The target, an RNA 2',3'-cyclic phosphodiesterase from Myxococcota: MPRLFLGIDLPDEVKLDLQMMSCGIPDARWQQPEQLHLTLHFLGEVDGGDARRSSAALEQLDAPAFDMQLRGAGLFPPRGQPRILWVGVAAPEPVRLVHQRCARILDELGAEREHRKYAPHVTLARFAKTVDPRRVAQWVRGHSLYASASFRVDHVRLYSSVLSQGGPKYRTEAIYPLSG

The starting design, a 93-residue minibinder: SKKLTPAERKERARKGQAEVEKVIKILEAMAETVANKRLSKAEIEQSFETARELRKILQILEQIPGVDQDFIVLAANMLAAEYNGVKAQKAAQ

Computed backbone of the complex, before any changes:
């Protein structure tokens, strides 16, 4: 069964920034450029029928295009042993709107989705439990003032995910334009 | 696999430590150049390529047991700073 998520791709210039930041923590599992994205919704493992229904329903998405800027770095969880290193989104209200409108479509369809509070971010790395949290914190302090160039977001993408030897590979299954 | 002798592990660590120290020296030279020179378009492109290569090297070095992790973090922070300095020069042109 395909594993699906809805997300926003990043321009090459922003991906280059994130690549250049993606070192300096021993034992980090850094995302590759092809894996860098901002997630809107995880749909999980779905059968082909549910995948087609979700894809078709998302065509009704109506939300404004907007400018996005990535900003700052953080961790999940924010204290204790870190699992995920991320870069955040400045002024996230427009991306939260897109997330909300996608959620409404998915809820009307009865699709399973994550209901935790949405925190827009781009994952840079994942950590094994053995990572030294002091090194991770030092890295975060050194990158806390990062801000990308502002970039236009004028579509969202439905991705499928397939595991490969080098980690997950993502494939664009559909593109949904934003208005404006 | 991971079947290096203790002597081989020590030698790998020594070589890795020397390499991270070389990366730091390259980044120091890069910092001096970026601070004191207006880079041409070609020099900016060369500097981005150098930064990409240094990042690849650092990702290898940070996986070597016995390399001093404080040097790895220092080098990574210096790389980010120099990359941002080259970007600022590009934006000024």
């Amino acid at each position: 069964m395909p594993r699906l998520f809805l997300g926003i791709d990043l321009p090459d210039e922003v991906k280059l920034d994130l690549q250049m930041m993606s070192c300096g923590i021993p034992d980090a599992r850094w995302q590759q450029p092809e894996q860098l994205h901002l997630t809107l919704h995880f749909l999980g493992e779905v059968d082909g029928g549910d995948a087609r229904r979700s894809s078709a329903a998302l065509e009704q998405l109506d939300a404004p295009a907007f400018d996005m800027q990535l900003r700052g770095a953080g961790l999940f969880p924010p204290r204790g042993q870190p699992r995920i290193l991320w870069v955040g989104v400045a002024a996230p209200e427009p991306v939260r709107l897109v997330h909300q409108r996608c959620a409404r479509i998915l809820d009307e369809l009865g699709a399973e989705r994550e209901h935790r509070k949405y925190a827009p971010h781009v994952t840079l790395a994942r950590f094994a439990k053995t990572v030294d949290p002091r090194r991770v914190a030092q890295w975060v302090r050194g990158h806390s003032l990062y801000a990308s160039a502002s970039f236009r977001v004028d579509h969202v993408r439905l991705y499928s995910s397939v595991l490969s030897q080098g980690g997950p590979k993502y494939r664009t299954e559909a593109i949904y334009p934003l208005s404006g | 696999s991971k079947k290096l002798t203790p002597a081989e592990r020590k030698e790998r660590a020594r070589k890795g430590q020397a390499e991270v120290e070389k990366v730091i020296k390259i980044l120091e030279a890069m910092a001096e150049t970026v601070a004191n020179k207006r880079l041409s378009k070609a020099e900016i492109e060369q500097s981005f390529e150098t930064a990409r290569e240094l990042r690849k090297i650092l990702q290898i070095l940070e996986q070597i047991p016995g390399v001093d992790q404080d040097f790895i973090v220092l080098a990574a922070n210096m790389l980010a700073a120099e990359y941002n300095g080259v970007k600022a020069q590009k934006a000024a042109q």

The site comprised a target helix bearing Leu16, Asp17, Gln19 and Met20, the following loop from Ser22 to Trp30, and Arg135 on another helix. The binder's second and third helices lay across it, surrounding target Met20 and Cys23, while salt bridges joined binder Lys87 to target Asp17 and binder Asp70 to target Arg135. All structures and outcomes were inferred from computational predictions of the interface; none was measured.

## Mutant 1: A51E+L58I

A51E+L58I, both in the second helix, reduced predicted binding. Binder Ala51 had grazed target Met20, and binder Leu58 had rested against target Cys23. The mutant could not be placed reliably. A charge beside the methionine or a β-branched side chain beside the cysteine may have fitted poorly, but the two effects were not separated.

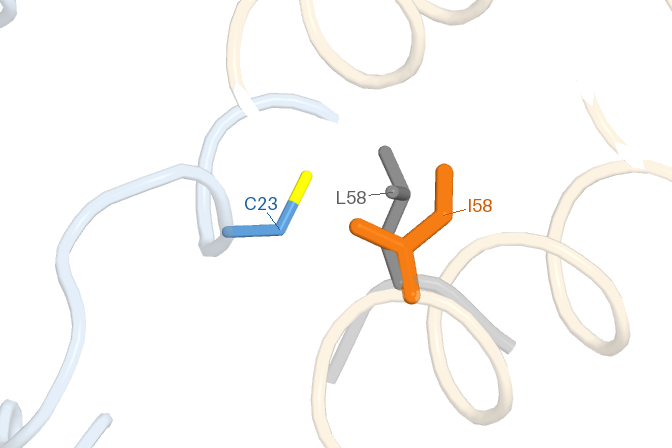
L58I beside target Cys23, with the old side chain in gray, the new one in orange and the target in blue. Here and below, any dashes link polar atoms that lie close in one sampled model; the text counts only contacts that most of the models share.

## Mutant 2: L79Y+Y83K

L79Y+Y83K was predicted to weaken binding. In the binder's third helix, Leu79 had contacted target Met20, while Tyr83 had covered target Leu16, Asp17 and Met20 and hydrogen-bonded to the aspartate. The new arrangement was uncertain. Lysine could in principle pair with Asp17, but lacks the ring's broad nonpolar face, and tyrosine may have been too bulky at position 79.

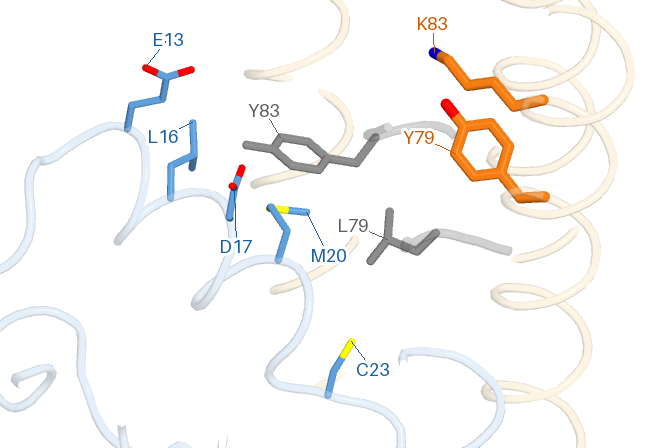
Y83K and L79Y laid onto the earlier design's pose, near target Leu16, Asp17 and Met20.

## Mutant 3: A76L+K87D

With A76L+K87D, predicted binding was greatly reduced. Binder Ala76 had set its methyl group against target Cys23, and binder Lys87 had paired with target Asp17. No dependable complex emerged. Leucine may have crowded the loop, and aspartate would have replaced a salt bridge with like charges; either could account for the loss.

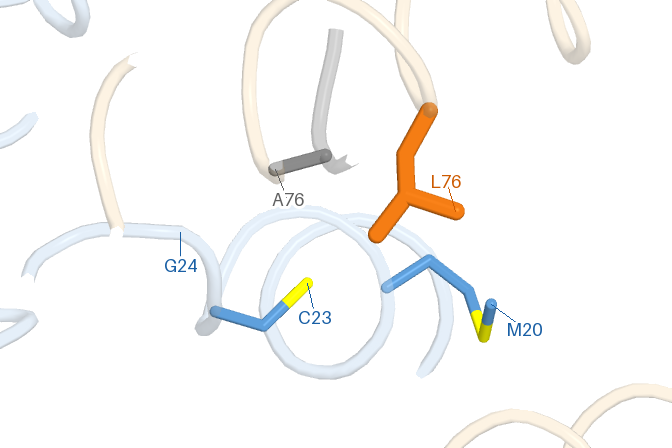
A76L laid onto the earlier design's pose, with target Met20, Cys23 and Gly24.

## Mutant 4: E62Q

E62Q alone reduced predicted binding. From the binder's second helix, Glu62 had reached into the target loop, touching Cys23 and hydrogen-bonding to the Gly24 backbone and to Trp30. Glutamine preserves the shape but removes the charge and turns one acceptor into a donor. Although its placement was unresolved, the result suggested that the loop's NH groups preferred a carboxylate.

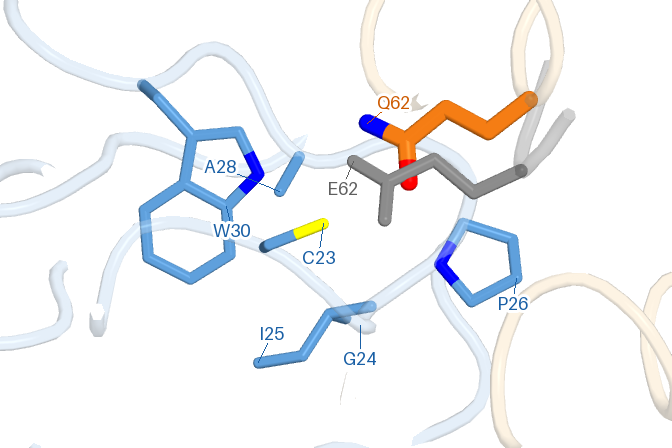
E62Q among target Cys23, Gly24, Ile25, Pro26 and Trp30.

## Mutant 5: E62K+K87R

E62K+K87R was predicted to weaken binding severely, and the starting design remained the best design so far. The mutant's contacts could not be assigned. Arginine at binder position 87 retained the charge suited to target Asp17, whereas lysine at 62 could not accept the loop's hydrogen bonds. Given E62Q, the charge reversal was the likelier cause.

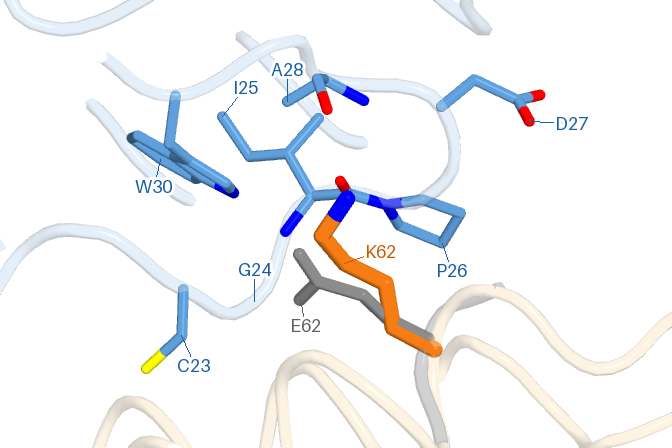
E62K laid onto the earlier design's pose, with target Cys23 through Ala28 and Trp30.

## Mutant 6: A51L

A51L greatly improved predicted binding and was carried forward. Like the alanine before it, binder Leu51 only brushed target Met20, while elsewhere binder Gln69 gained a hydrogen bond to target Arg135. A larger nonpolar group may have suited the methionine's surroundings or steadied the second helix, but the contacts did not explain so large a gain.

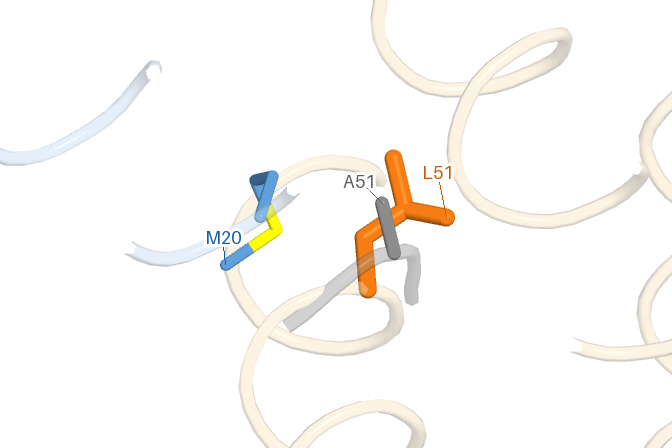
A51L next to target Met20.

## Mutant 7: Q69E+A76F

Relative to the new best design so far, Q69E+A76F sharply reduced predicted binding. Binder Gln69 had contacted target Pro26 and Arg135, and glutamate might have complemented the arginine, but no trustworthy arrangement was found. The more plausible difficulty was a phenyl ring at binder position 76, where only a methyl group had faced target Cys23.

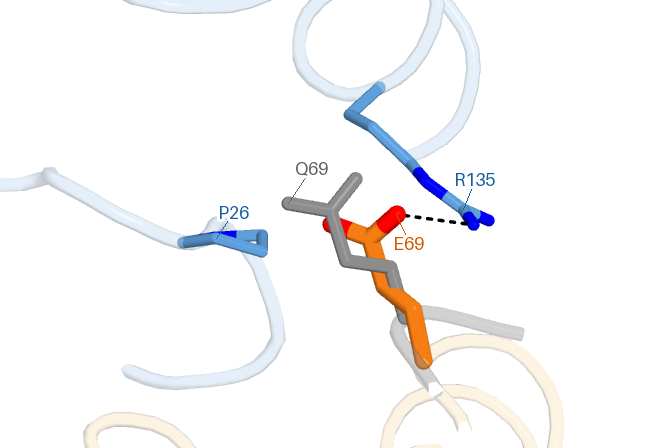
Q69E with target Pro26 and Arg135.

## Mutant 8: E62I+Q69W

Predicted binding fell steeply with E62I+Q69W. Binder Ile62 lay against target Gly24, Ile25 and Pro26, but made none of the glutamate's hydrogen bonds. Binder Trp69 still touched target Pro26 and Arg135, without bonding to the arginine. The binder also lost Gln59's hold on target Ser22 and Trp30, and Arg52's contact with target Met20. Nonpolar contact appeared to be a poor substitute for hydrogen bonding along this loop.

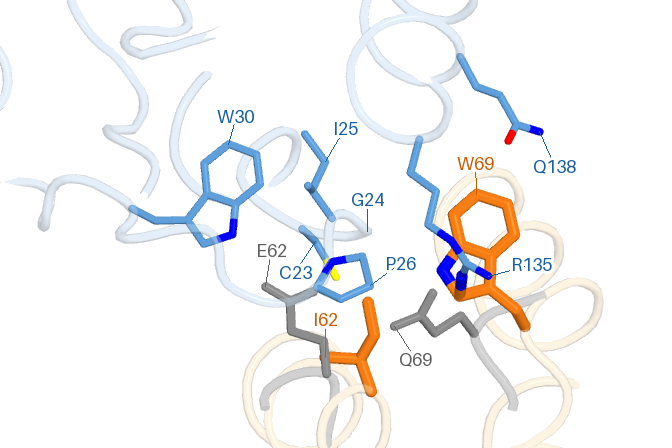
E62I and Q69W with target Gly24, Ile25, Pro26, Trp30 and Arg135.

## Mutant 9: Q63N+A80L

Q63N+A80L was predicted to strengthen binding greatly, and both edits joined A51L. Shortening binder residue 63 moved its hydrogen bond from the backbone of target Ala28 to that of Asp27. In the binder's third helix, Ala80 had scarcely reached target His143, whereas Leu80 settled against target Met20 and Met21.

Binder Gln59 and Glu62 gained contacts with target Cys23 and Ile25, respectively, while binder Arg55 parted from target Met20 and binder Gln69 from target Arg135. Covering the methionines with leucine offered a reasonable explanation, although neither edit was tested alone.

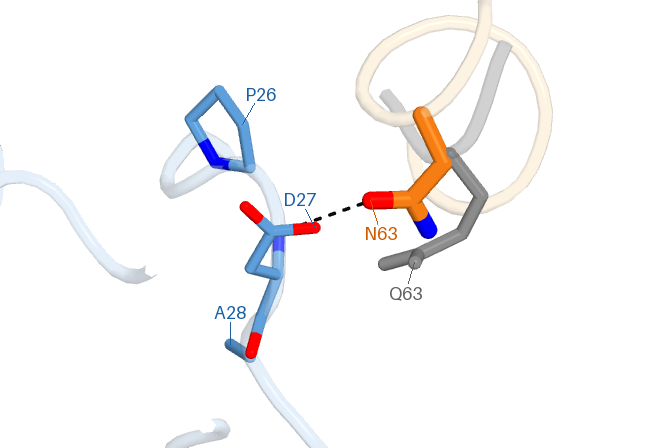
Q63N beside target Pro26, Asp27 and Ala28.

## Mutant 10: A76I

A76I by itself greatly reduced predicted binding. Binder Ala76 had fitted against target Cys23, and with isoleucine the complex was no longer well defined. Together with the paired mutants bearing leucine or phenylalanine here, this implied that the third helix approached the loop too closely to admit a large side chain.

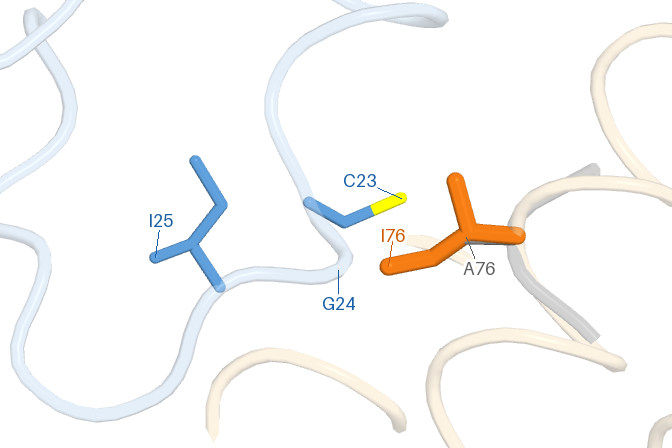
A76I laid onto the earlier design's pose, with target Cys23, Gly24 and Ile25.

## Mutant 11: R52L+F71L

R52L+F71L improved predicted binding, and both edits were kept. Binder Arg52 had contacted target Leu16 and Met20; Leu52 retained both and added Gln19, and neighbouring binder Leu51 now sat firmly against the methionine. Binder residue 71 had no consistent target contact before or after. Leucine at 52 probably matched this largely nonpolar helix face better, though an indirect contribution from F71L could not be excluded.

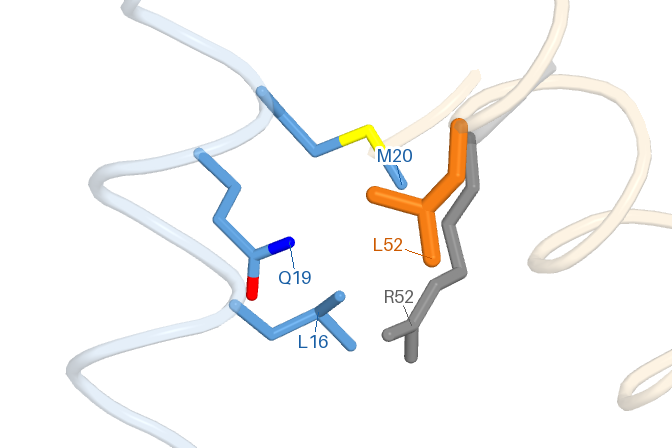
R52L with target Leu16, Gln19 and Met20.

## Mutant 12: R55M

R55M left predicted binding essentially unchanged and was not retained. Binder Arg55 had hydrogen-bonded to the backbone of target Gln19 and lain along Gln19, Ser22 and Cys23. Methionine lost the bond and the serine contact but kept the others, suggesting that a long, flexible side chain supplied most of what this position needed.

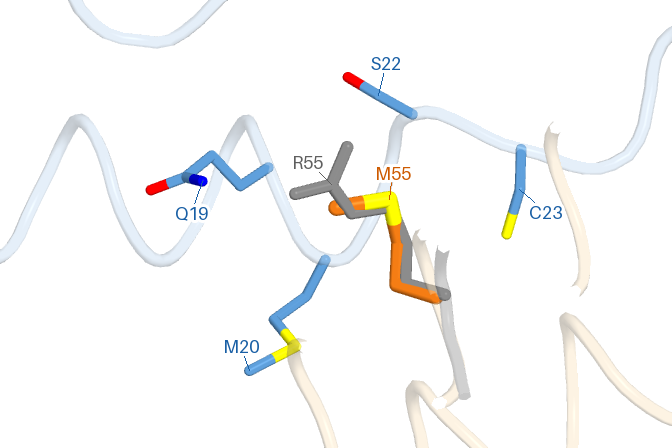
R55M with target Gln19, Met20, Ser22 and Cys23.

## Mutant 13: L58D+N63H

L58D+N63H caused a large drop in predicted binding. Binder Leu58 had covered target Cys23, and binder Asn63 had bonded to the backbone of target Asp27; their replacements could not be located with confidence. Burying aspartate against the cysteine was probably costly, and histidine may not have reproduced the asparagine's bonding geometry.

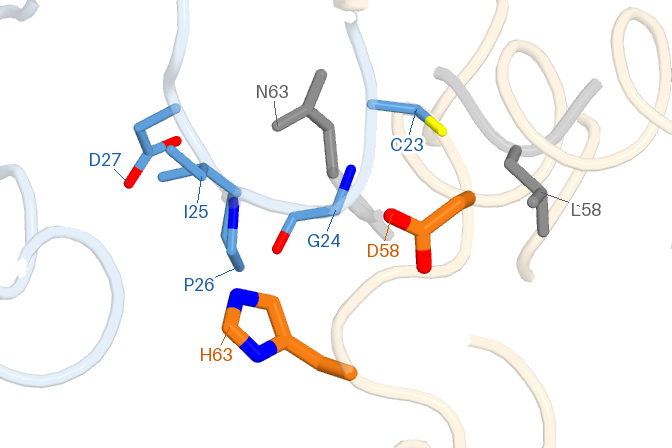
N63H and L58D laid onto the earlier design's pose, with target Cys23 through Asp27.

## Mutant 14: R55E+Q69W

R55E+Q69W was predicted to weaken binding greatly. Binder Arg55 had donated a hydrogen bond to the backbone of target Gln19, and binder Gln69 had touched target Pro26. The mutant's binding mode was unclear. Since methionine had been tolerated at 55, losing that bond seemed an insufficient explanation. A negative charge near backbone carbonyls, the bulky tryptophan shared with mutant 8, or both may have been responsible.

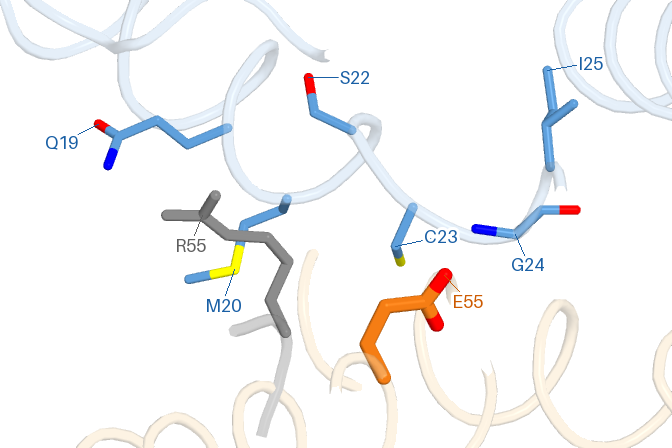
R55E laid onto the earlier design's pose, near target Gln19, Met20, Ser22 and Cys23.

## Mutant 15: L58F+L79F

With L58F+L79F, predicted binding was much reduced. The binder's new rings kept the leucines' target partners, Cys23 for position 58 and Met20 for 79. However, binder Arg55 and Gln59 lost touch with target Cys23, and binder Glu62 with target Ile25, while binder Val73 met target Arg135. One or both rings may have wedged the second helix away from the loop.

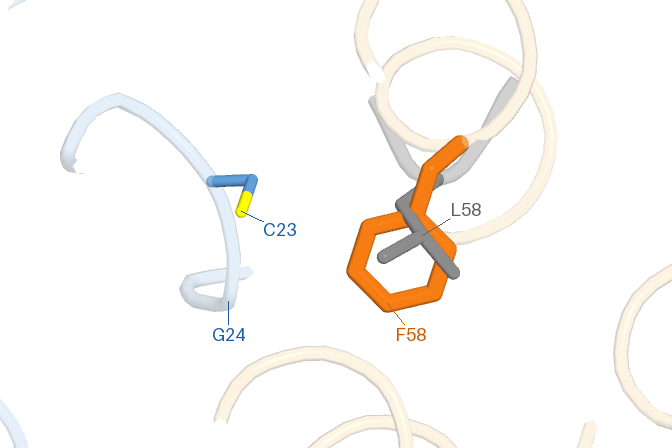
L58F beside target Cys23 and Gly24.

## The final design and the target's preferences

The best design overall carried A51L+R52L+Q63N+F71L+A80L, and its predicted binding was greatly improved over the start, with a confidently modelled interface.

Its sequence was: SKKLTPAERKERARKGQAEVEKVIKILEAMAETVANKRLSKAEIEQSFETLLELRKILQILENIPGVDQDLIVLAANMLLAEYNGVKAQKAAQ

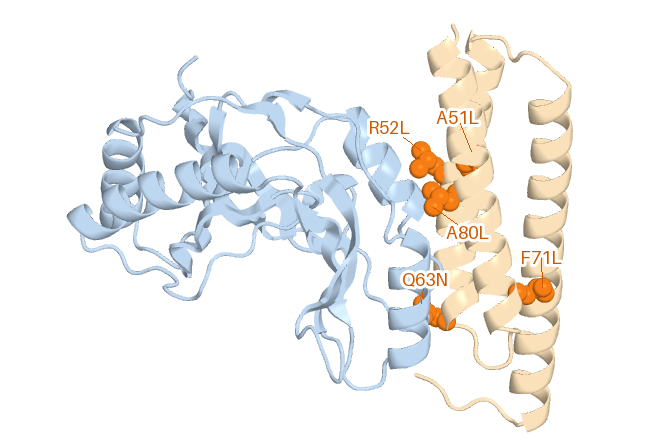
The whole final complex, with the target in pale blue, the binder in pale orange and side chains that differ from the start as orange spheres.

Against the target helix, the predictions favored a nonpolar surface around Leu16, Met20 and Met21, supplied by binder Phe48, Tyr83 and leucines at 51, 52, 79 and 80. Of these, only Leu51 was tested in isolation. At the edges, binder Tyr83 and Lys87 engaged target Asp17, and binder Asp70 paired with target Arg135.

Along the target loop, they favored a close fit and polar partners. On the binder, this meant alanine at 76 and leucine at 58 against target Cys23, glutamate at 62 for target Trp30 and the Gly24 and Ile25 backbone, and amides at 59 and 63 for the target's Ser22 and Asp27 backbone. Binder position 55 accepted arginine or methionine.

The clearest things to avoid in the binder were bulk at 76 and loss of the carboxylate at 62. Paired edits also cautioned, less decisively, against acids at 51, 55, 58 or 87, aromatic rings at 58, 69 or 79, and lysine in place of Tyr83.